The target is the thiosulfate sulfurtransferase GlpE from Clostridia, possibly a single domain of it: MFQIETISAKMLDYYVERSDAVIIDLRDPAAYRRGHVRNAVNIPYRELEEYLEKKQDQKYHFPKDKLLIFYCDRGGASMQAARSLARQGCRTRSVIGGFAAYRGRNLVRG

The starting binder is a nanobody: QVQLQESGGGLVQAGGSLRLSCAASGNIDIILRMGWYRQAPGKEREFVASISGFGSTDYADSVKGRFTISRDNAKNTVYLQMNSLKPEDTAVYYCAVLFFGAGPNGGIEEYWGQGTQVTVSS

Backbone model:
Amino acid sequence: MFQIETISAKMLDYYVERSDAVIIDLRDPAAYRRGHVRNAVNIPYRELEEYLEKKQDQKYHFPKDKLLIFYCDRGGASMQAARSLARQGCRTRSVIGGFAAYRGRNLVRG
Amino acid sequence: QVQLQESGGGLVQAGGSLRLSCAASGNIDIILRMGWYRQAPGKEREFVASISGFGSTDYADSVKGRFTISRDNAKNTVYLQMNSLKPEDTAVYYCAVLFFGAGPNGGIEEYWGQGTQVTVSS
């Protein structure tokens, strides 16, 4: 049975400095610039979805030796992203409640 | 392993135009986004414009309508056409590339160029 692993938004602060994890912000670029988790990489969900659709048969080189932690605004898109990449062999997590739930110490702009 | 070659900066009078180029080469599988940032003396680096691997563009409010970002996928090159330049556009402009590295251990990587000076005289 396929399992979707999740983490709470407060756990994001634990992962910000870790070299074995990549935090991925799925929101649009303007939202990212207004505030995001430090070190998060912005890959808007629509772009990720198109990327996966077009390259589904070519085995993308998403990092398999790192934990991919997805967040969006409220959690829906990040579950889909985590599921899609897990099916391709990546280790993934989705952030419950998304960026809207984040109250941590690593909020930055830019 | 990845090289960014920026060009097109220089000195121009207010109201003039410049076109910046940034070519990425090396061990790159797929480019996710290319963009331009700028930093004036004594200020923090700020976002200018970006273009995704699928052609979606984004601009800072301060340059919208004056600057146009575009790309040439065959050359892995991004361009920034800067029109109606103002003295406040004076800065070092940096190209940044977000990509998947090629090879079995490739990951999500970001490279920054050395910067090119743009000076707009009043």

Let's look first at the site. The target's strands supply a hydrophobic patch including V41 and I43, its helices present R33, E47, E50 and Y51, and a loop runs from K59 to K64, with Y60, H61 and F62 in the middle. The starting nanobody covers the patch with L32, L98 and I108 and gathers I30, F54 and F100 around the target's Y51. Salt bridges join binder R33 to target E47 and binder D58 to target R33. Both chains are numbered sequentially, with no antibody numbering scheme.

Every structure and binding effect here is a computational estimate, untested by experiment. In each round a script makes substitutions in the parent, the best design so far.

## Round 1: S52->T

We begin in CDR2 with S52->T. The binder's serine only grazes the target's E47.

The calculation disfavors the change, and we keep the starting design. The variant has no reliable modeled placement, so there are no new contacts to read. Branching next to the backbone may be awkward here, but that is a guess.

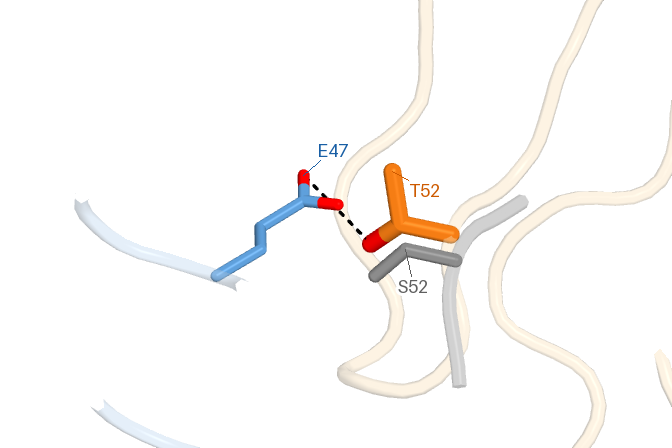
S52->T near target E47, with the old side chain gray, the new one orange and target residues blue. Here and below, any dashes link polar atoms that lie close in one sampled model; some don't hold up in repeat predictions, and the text doesn't count them.

## Round 2: F100->M and A102->R

Now we make F100->M and A102->R in CDR3. F100 rests against the target's Y51, H61 and F62, while A102 has no consistent partner.

This pair is favored and becomes the parent. M100 lies against target Y60 and F62, R102 finds no steady contact, and binder I108 gains the target's I43. Flexible methionine may settle among aromatic rings more easily than phenylalanine, though we cannot divide the credit between the substitutions.

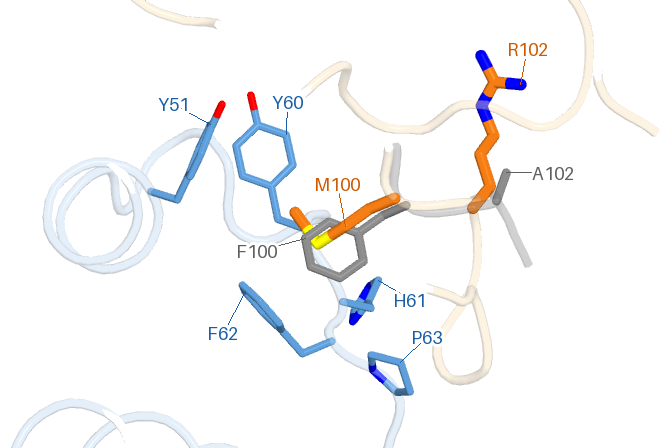
F100->M and A102->R, with target Y51, Y60, H61, F62 and P63.

## Round 3: S52->Y and F54->L

Back in CDR2, we try S52->Y with F54->L. S52 has its glancing contact with target E47, and F54 spreads over target E47, E50, Y51 and K54.

The calculation favors the variant, so both substitutions go forward. Y52 meets the target's P29, N42 and P44 and hydrogen-bonds to N42, while L54 keeps E47 and E50. The backbone of binder G53 also gains a hydrogen bond to E47, although binder I108 leaves target V41. Tyrosine plausibly fills space that serine left empty, with a ring for the prolines and a hydroxyl for the asparagine, but its effect is not separated from the leucine's.

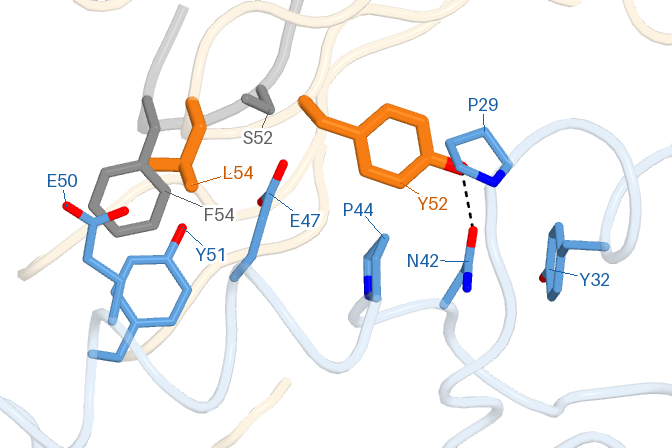
S52->Y and F54->L, with target P29, Y32, N42, P44, E47, E50 and Y51.

## Round 4: Y52->W

Next comes Y52->W alone, replacing the ring that sits against target P29 and P44 and hydrogen-bonds to N42.

Tryptophan is disfavored, and Y52 stays. W52 touches the same target residues and adds E47, but the hydrogen bond is gone. The binder's F47 also loses target G110, and its D58 fits less closely against target R33. This position seems to reward tyrosine's shape and polar tip more than sheer area.

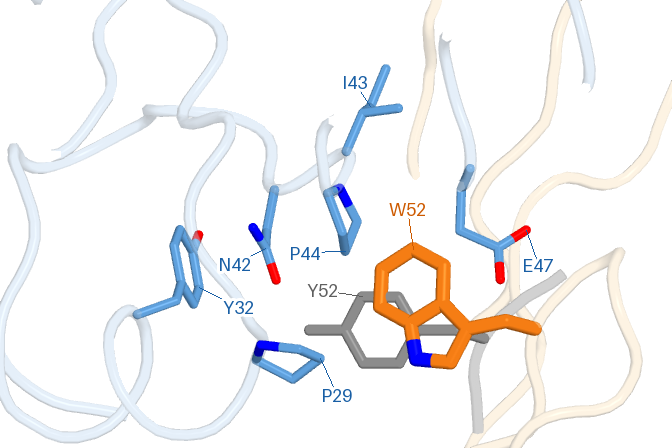
Y52->W, with target P29, Y32, N42, I43, P44 and E47.

## Round 5: I30->L

In CDR1, I30->L changes a side chain that leans on the target's Y51 and Y60.

Leucine is favored by the calculation and joins the parent. It touches the same tyrosines, so the contacts alone don't explain the gain. Moving the branch one carbon outward may give a more comfortable fit against the rings.

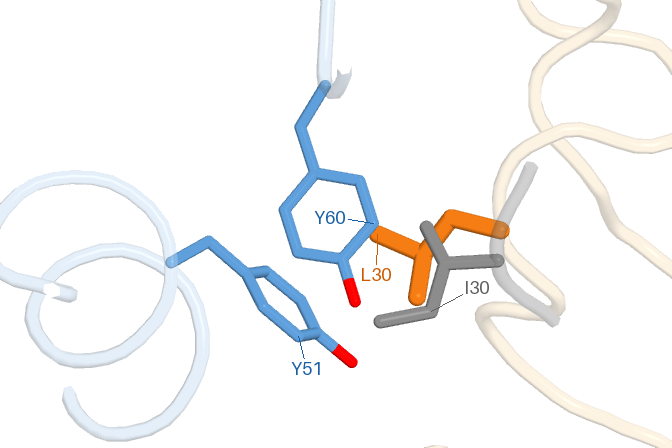
I30->L, with target Y51 and Y60.

## Round 6: L30->F and N105->R

We now combine L30->F with N105->R in CDR3. L30 contacts target Y51 and Y60, and N105 just brushes target D65.

The calculation strongly disfavors this pair, and neither is kept. F30 holds Y51 but loses Y60, and R105 forms no lasting contact despite the nearby aspartate. Binder L32 also slips off target Y51. A rigid ring may be too bulky at position 30, though the arginine could share the blame.

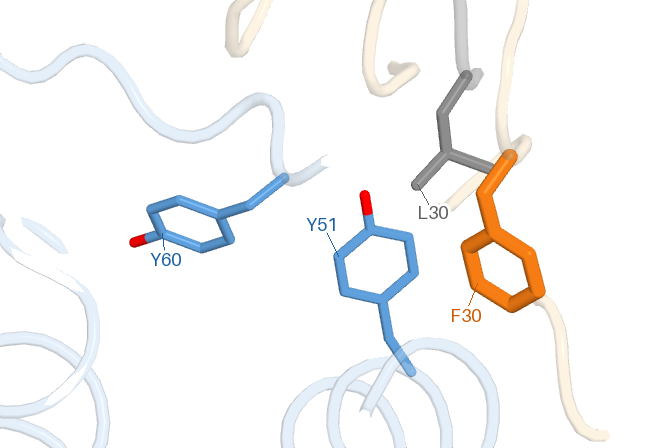
L30->F, with target Y51 and Y60.

## Round 7: G53->W and G106->A

Two glycines gain side chains in G53->W and G106->A. In CDR2, the backbone of G53 hydrogen-bonds to target E47; in CDR3, G106 lightly touches target P63.

The result is disfavored, leaving the parent unchanged. W53 keeps the backbone bond and lies across target E47, E50 and Y51, while A106 only skims F62 and P63. Target Y51 gains the binder's M100 and loses its L32. These contacts don't account for the setback, though losing glycine's flexibility could matter in either loop.

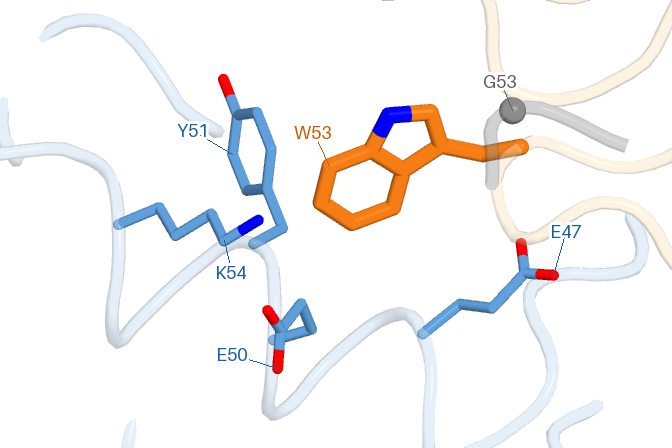
G53->W, with target E47, E50, Y51 and K54.

## Round 8: I31->P and Y59->G

Here we make I31->P in CDR1 and Y59->G in CDR2. Both old residues are peripheral, I31 grazing target Y51 and Y59 grazing target R33.

This variant is heavily disfavored and is dropped. P31 has no steady partner, and G59 still grazes R33. Farther away, binder Y52, D58 and I108 lose their close fit with target N42, R33 and P63, respectively. Such scattered losses suggest a shifted loop or pose, which either a constraining proline or a flexible glycine might cause.

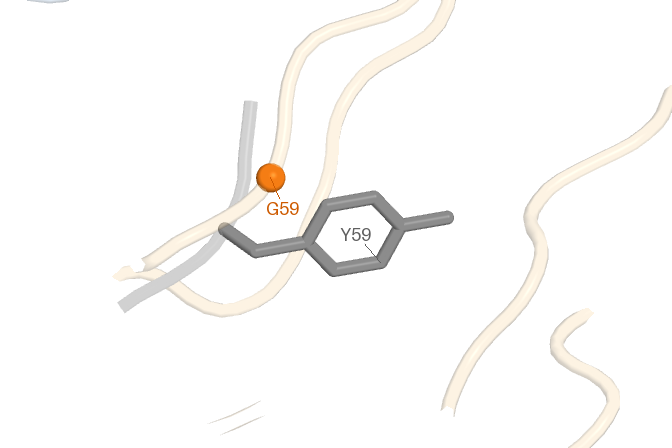
Y59->G, with no target residue close enough to be drawn.

## Round 9: L30->W and M100->E

L30->W and M100->E both act at the target's aromatic cluster. In the parent, L30 touches Y51 and Y60, and M100 touches F62.

The calculation disfavors them by a wide margin, so we keep the parent. It cannot place this variant with confidence, and no new contacts can be assigned. Tryptophan may crowd the tyrosines, and glutamate would bring a charge into a hydrophobic contact; either could be enough.

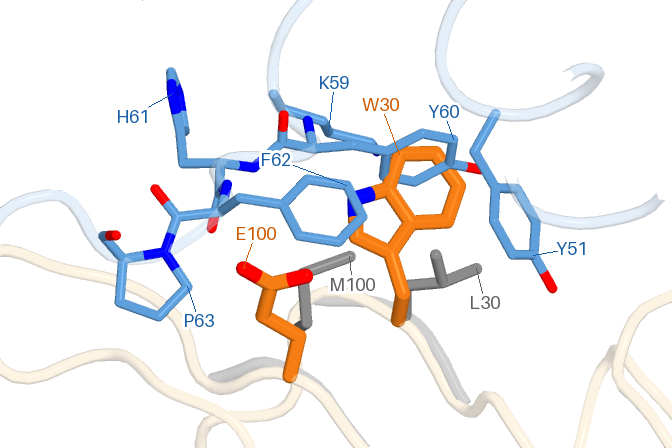
L30->W and M100->E laid onto the parent's pose, with target Y51 and K59 through P63.

## Round 10: D29->S and G53->K

Next we pair D29->S in CDR1 with G53->K. D29 now rests against target Y60, and G53 makes its backbone hydrogen bond to target E47.

Both are discarded, as the pair is strongly disfavored. S29 scarcely reaches Y60, and K53 loses the backbone bond without forming a salt bridge to E47. Weakening either contact could explain the result. Notice that putting a positive charge near a glutamate doesn't ensure that they pair.

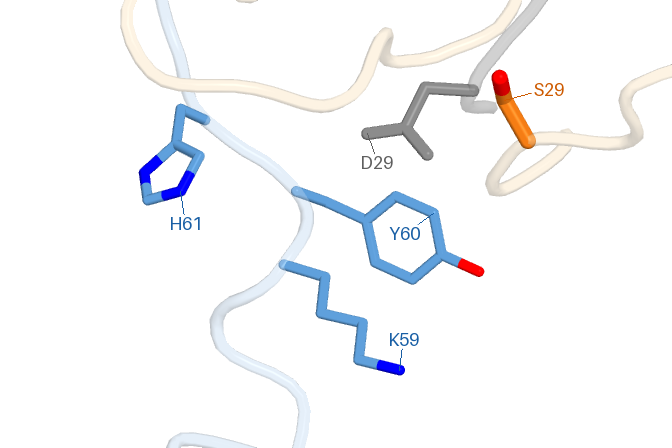
D29->S, with target K59, Y60 and H61.

## Round 11: Y59->G

We return to Y59->G, this time alone. The tyrosine has only marginal contact with target R33.

The calculation is essentially indifferent, and the parent stands. G59 keeps that marginal contact, so the ring appears to contribute little. This points to I31->P, alone or in combination, as the trouble in round 8.

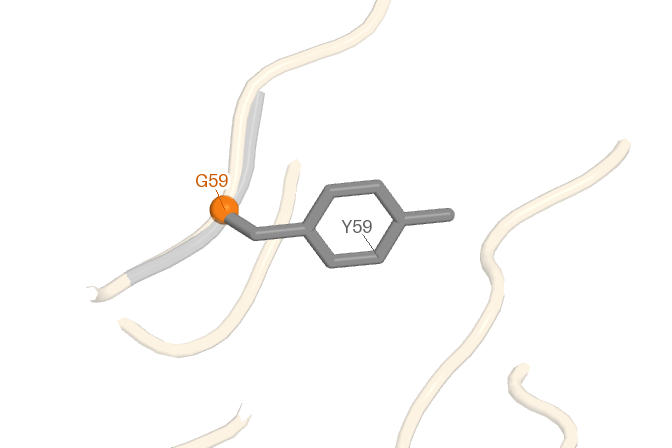
Y59->G on its own, with no target residue near enough to show.

## Round 12: I108->L

In CDR3, I108->L alters a side chain lying against the target's F62 and P63.

The substitution is disfavored and is not carried forward. L108 keeps both partners and also reaches target I24 and I43. That looks like a good hydrophobic match, so the contacts leave this outcome unexplained.

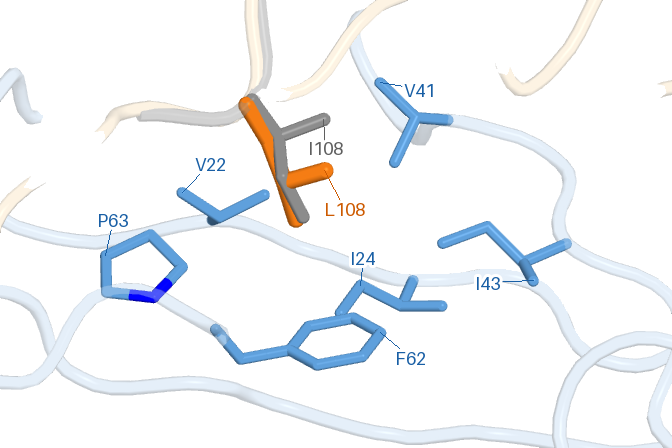
I108->L, with target V22, I24, V41, I43, F62 and P63.

## Round 13: G53->Y and L54->M

Now we change neighbors with G53->Y and L54->M. G53 bonds through its backbone to target E47, and L54 lies against E47 and E50.

Here the calculation strongly disfavors the variant, and the parent remains. Y53 keeps the backbone bond, but its ring finds no steady partner. M54 retains leucine's contacts, and both its backbone and binder S56 gain hydrogen bonds to E47. Binder L32 loses target Y51. The added bonds may not repay the cost of accommodating an idle ring, but the cause is uncertain.

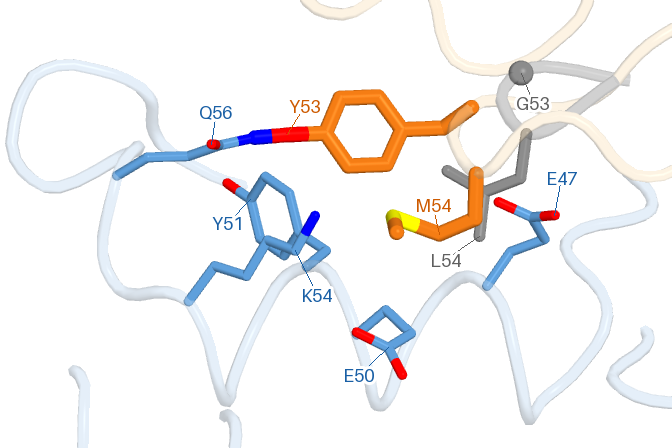
G53->Y and L54->M, with target E47, E50, Y51, K54 and Q56.

## Round 14: G53->W and I108->L

This round brings together G53->W and I108->L. The glycine offers its backbone bond to target E47, and the isoleucine contacts target F62 and P63.

Together they are favored, and we have a new parent. As before, W53 covers target E47, E50 and Y51, and L108 extends to I24 and I43. Binder L30 and L32 give up Y51, while M100 gains it. In CDR3, G101 now forms a backbone-to-backbone hydrogen bond with target H61, and R102 settles against Y60.

Remember that L108 alone was disfavored, as was W53 alongside A106. The likely lesson is that these side chains depend on their context, and together may let CDR3 seat better along the target's loop.

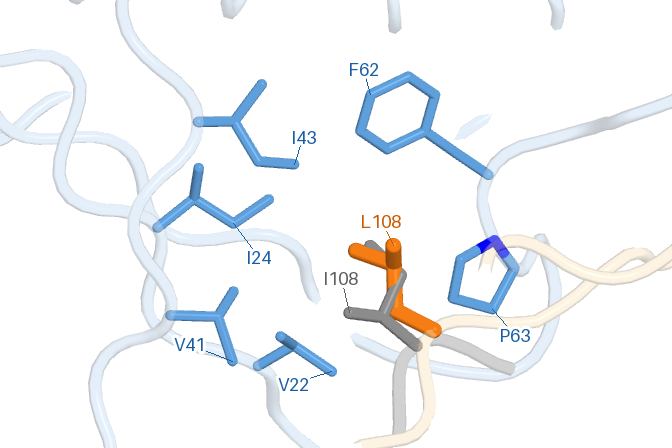
I108->L in this pairing, with target V22, I24, V41, I43, F62 and P63.

## Round 15: Y52->W and R102->V

We try Y52->W on this parent, along with R102->V. Y52 still meets target P29 and P44 and hydrogen-bonds to N42, while R102 leans on target Y60.

The pair is sharply disfavored, so we retain both old residues. W52 keeps the prolines but trades N42 for I43 and E47, and neighboring W53 loses its hold on E47. V102 makes no steady contact. The missing N42 bond echoes round 4, and valine may also be too short to reach Y60.

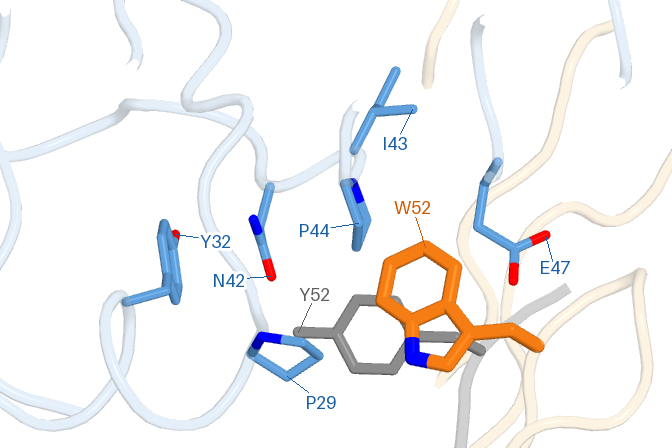
Y52->W, with target P29, Y32, N42, I43, P44 and E47.

## Round 16: G101->Y and P104->Y

G101->Y and P104->Y put two rings into CDR3. The old residues both hydrogen-bond through their backbones, G101 to target H61 and P104 to target K64.

The calculation disfavors this by a large margin, and neither is kept. Both bonds disappear. Y101 has no steady partner, and Y104 touches target Y60, which binder L30 loses. Glycine and proline probably help shape this loop so that its backbone can pair with the target.

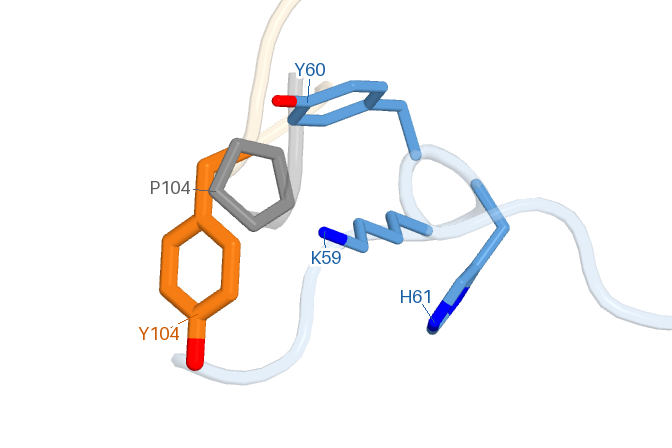
P104->Y, with target K59, Y60 and H61.

## Round 17: E109->D and E110->L

E109->D and E110->L change the end of CDR3, where neither glutamate has a consistent target contact.

The calculation favors the pair, and both are adopted. The new residues have no steady contacts either, so the interface offers no direct explanation. Removing a negative charge or altering the loop's shape might help indirectly.

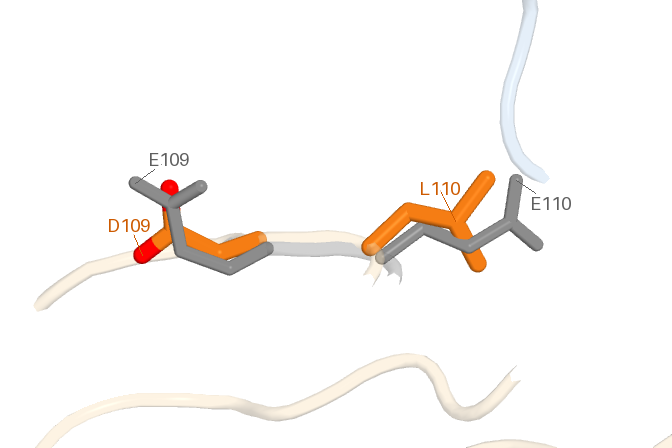
E109->D and E110->L, with no target residue close enough to be drawn.

## What this target wants

The round 17 design is the best overall, strongly favored over the start and with a confidently predicted interface: QVQLQESGGGLVQAGGSLRLSCAASGNIDLILRMGWYRQAPGKEREFVASIYWLGSTDYADSVKGRFTISRDNAKNTVYLQMNSLKPEDTAVYYCAVLFMGRGPNGGLDLYWGQGTQVTVSS

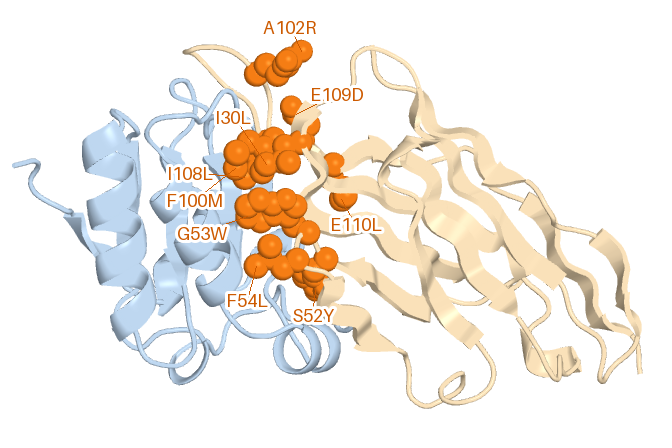
The final complex, with the target pale blue, the binder pale orange and side chains that differ from the start as orange spheres.

So what do the predictions favor? In CDR2, they favor tyrosine at binder position 52, against target P29 and P44 and hydrogen-bonded to N42. Beside it, W53 and L54 cover the helix at E47 and E50, with backbone bonds to E47. Binder D58 keeps its salt bridge to target R33.

Across the hydrophobic surface, they favor nonaromatic, nonpolar side chains: binder L30 on target Y60, L32 on I43, L98 on V41, M100 among Y51, Y60, H61 and F62, and L108 against I24, I43, F62 and P63. L108 is favored only when accompanied by W53. The glycine-rich CDR3 completes the interface with backbone bonds to target K59, H61 and K64, while its R102 rests on Y60.

The predictions argue against threonine or tryptophan at binder position 52. With less certainty, because these came in pairs, they also discourage rings at 30, proline at 31, lysine or tyrosine at 53, a negative charge at 100, and bulky replacements for G101 and P104. Added contacts alone do not ensure better predicted binding, so judge each substitution together with the others in the design.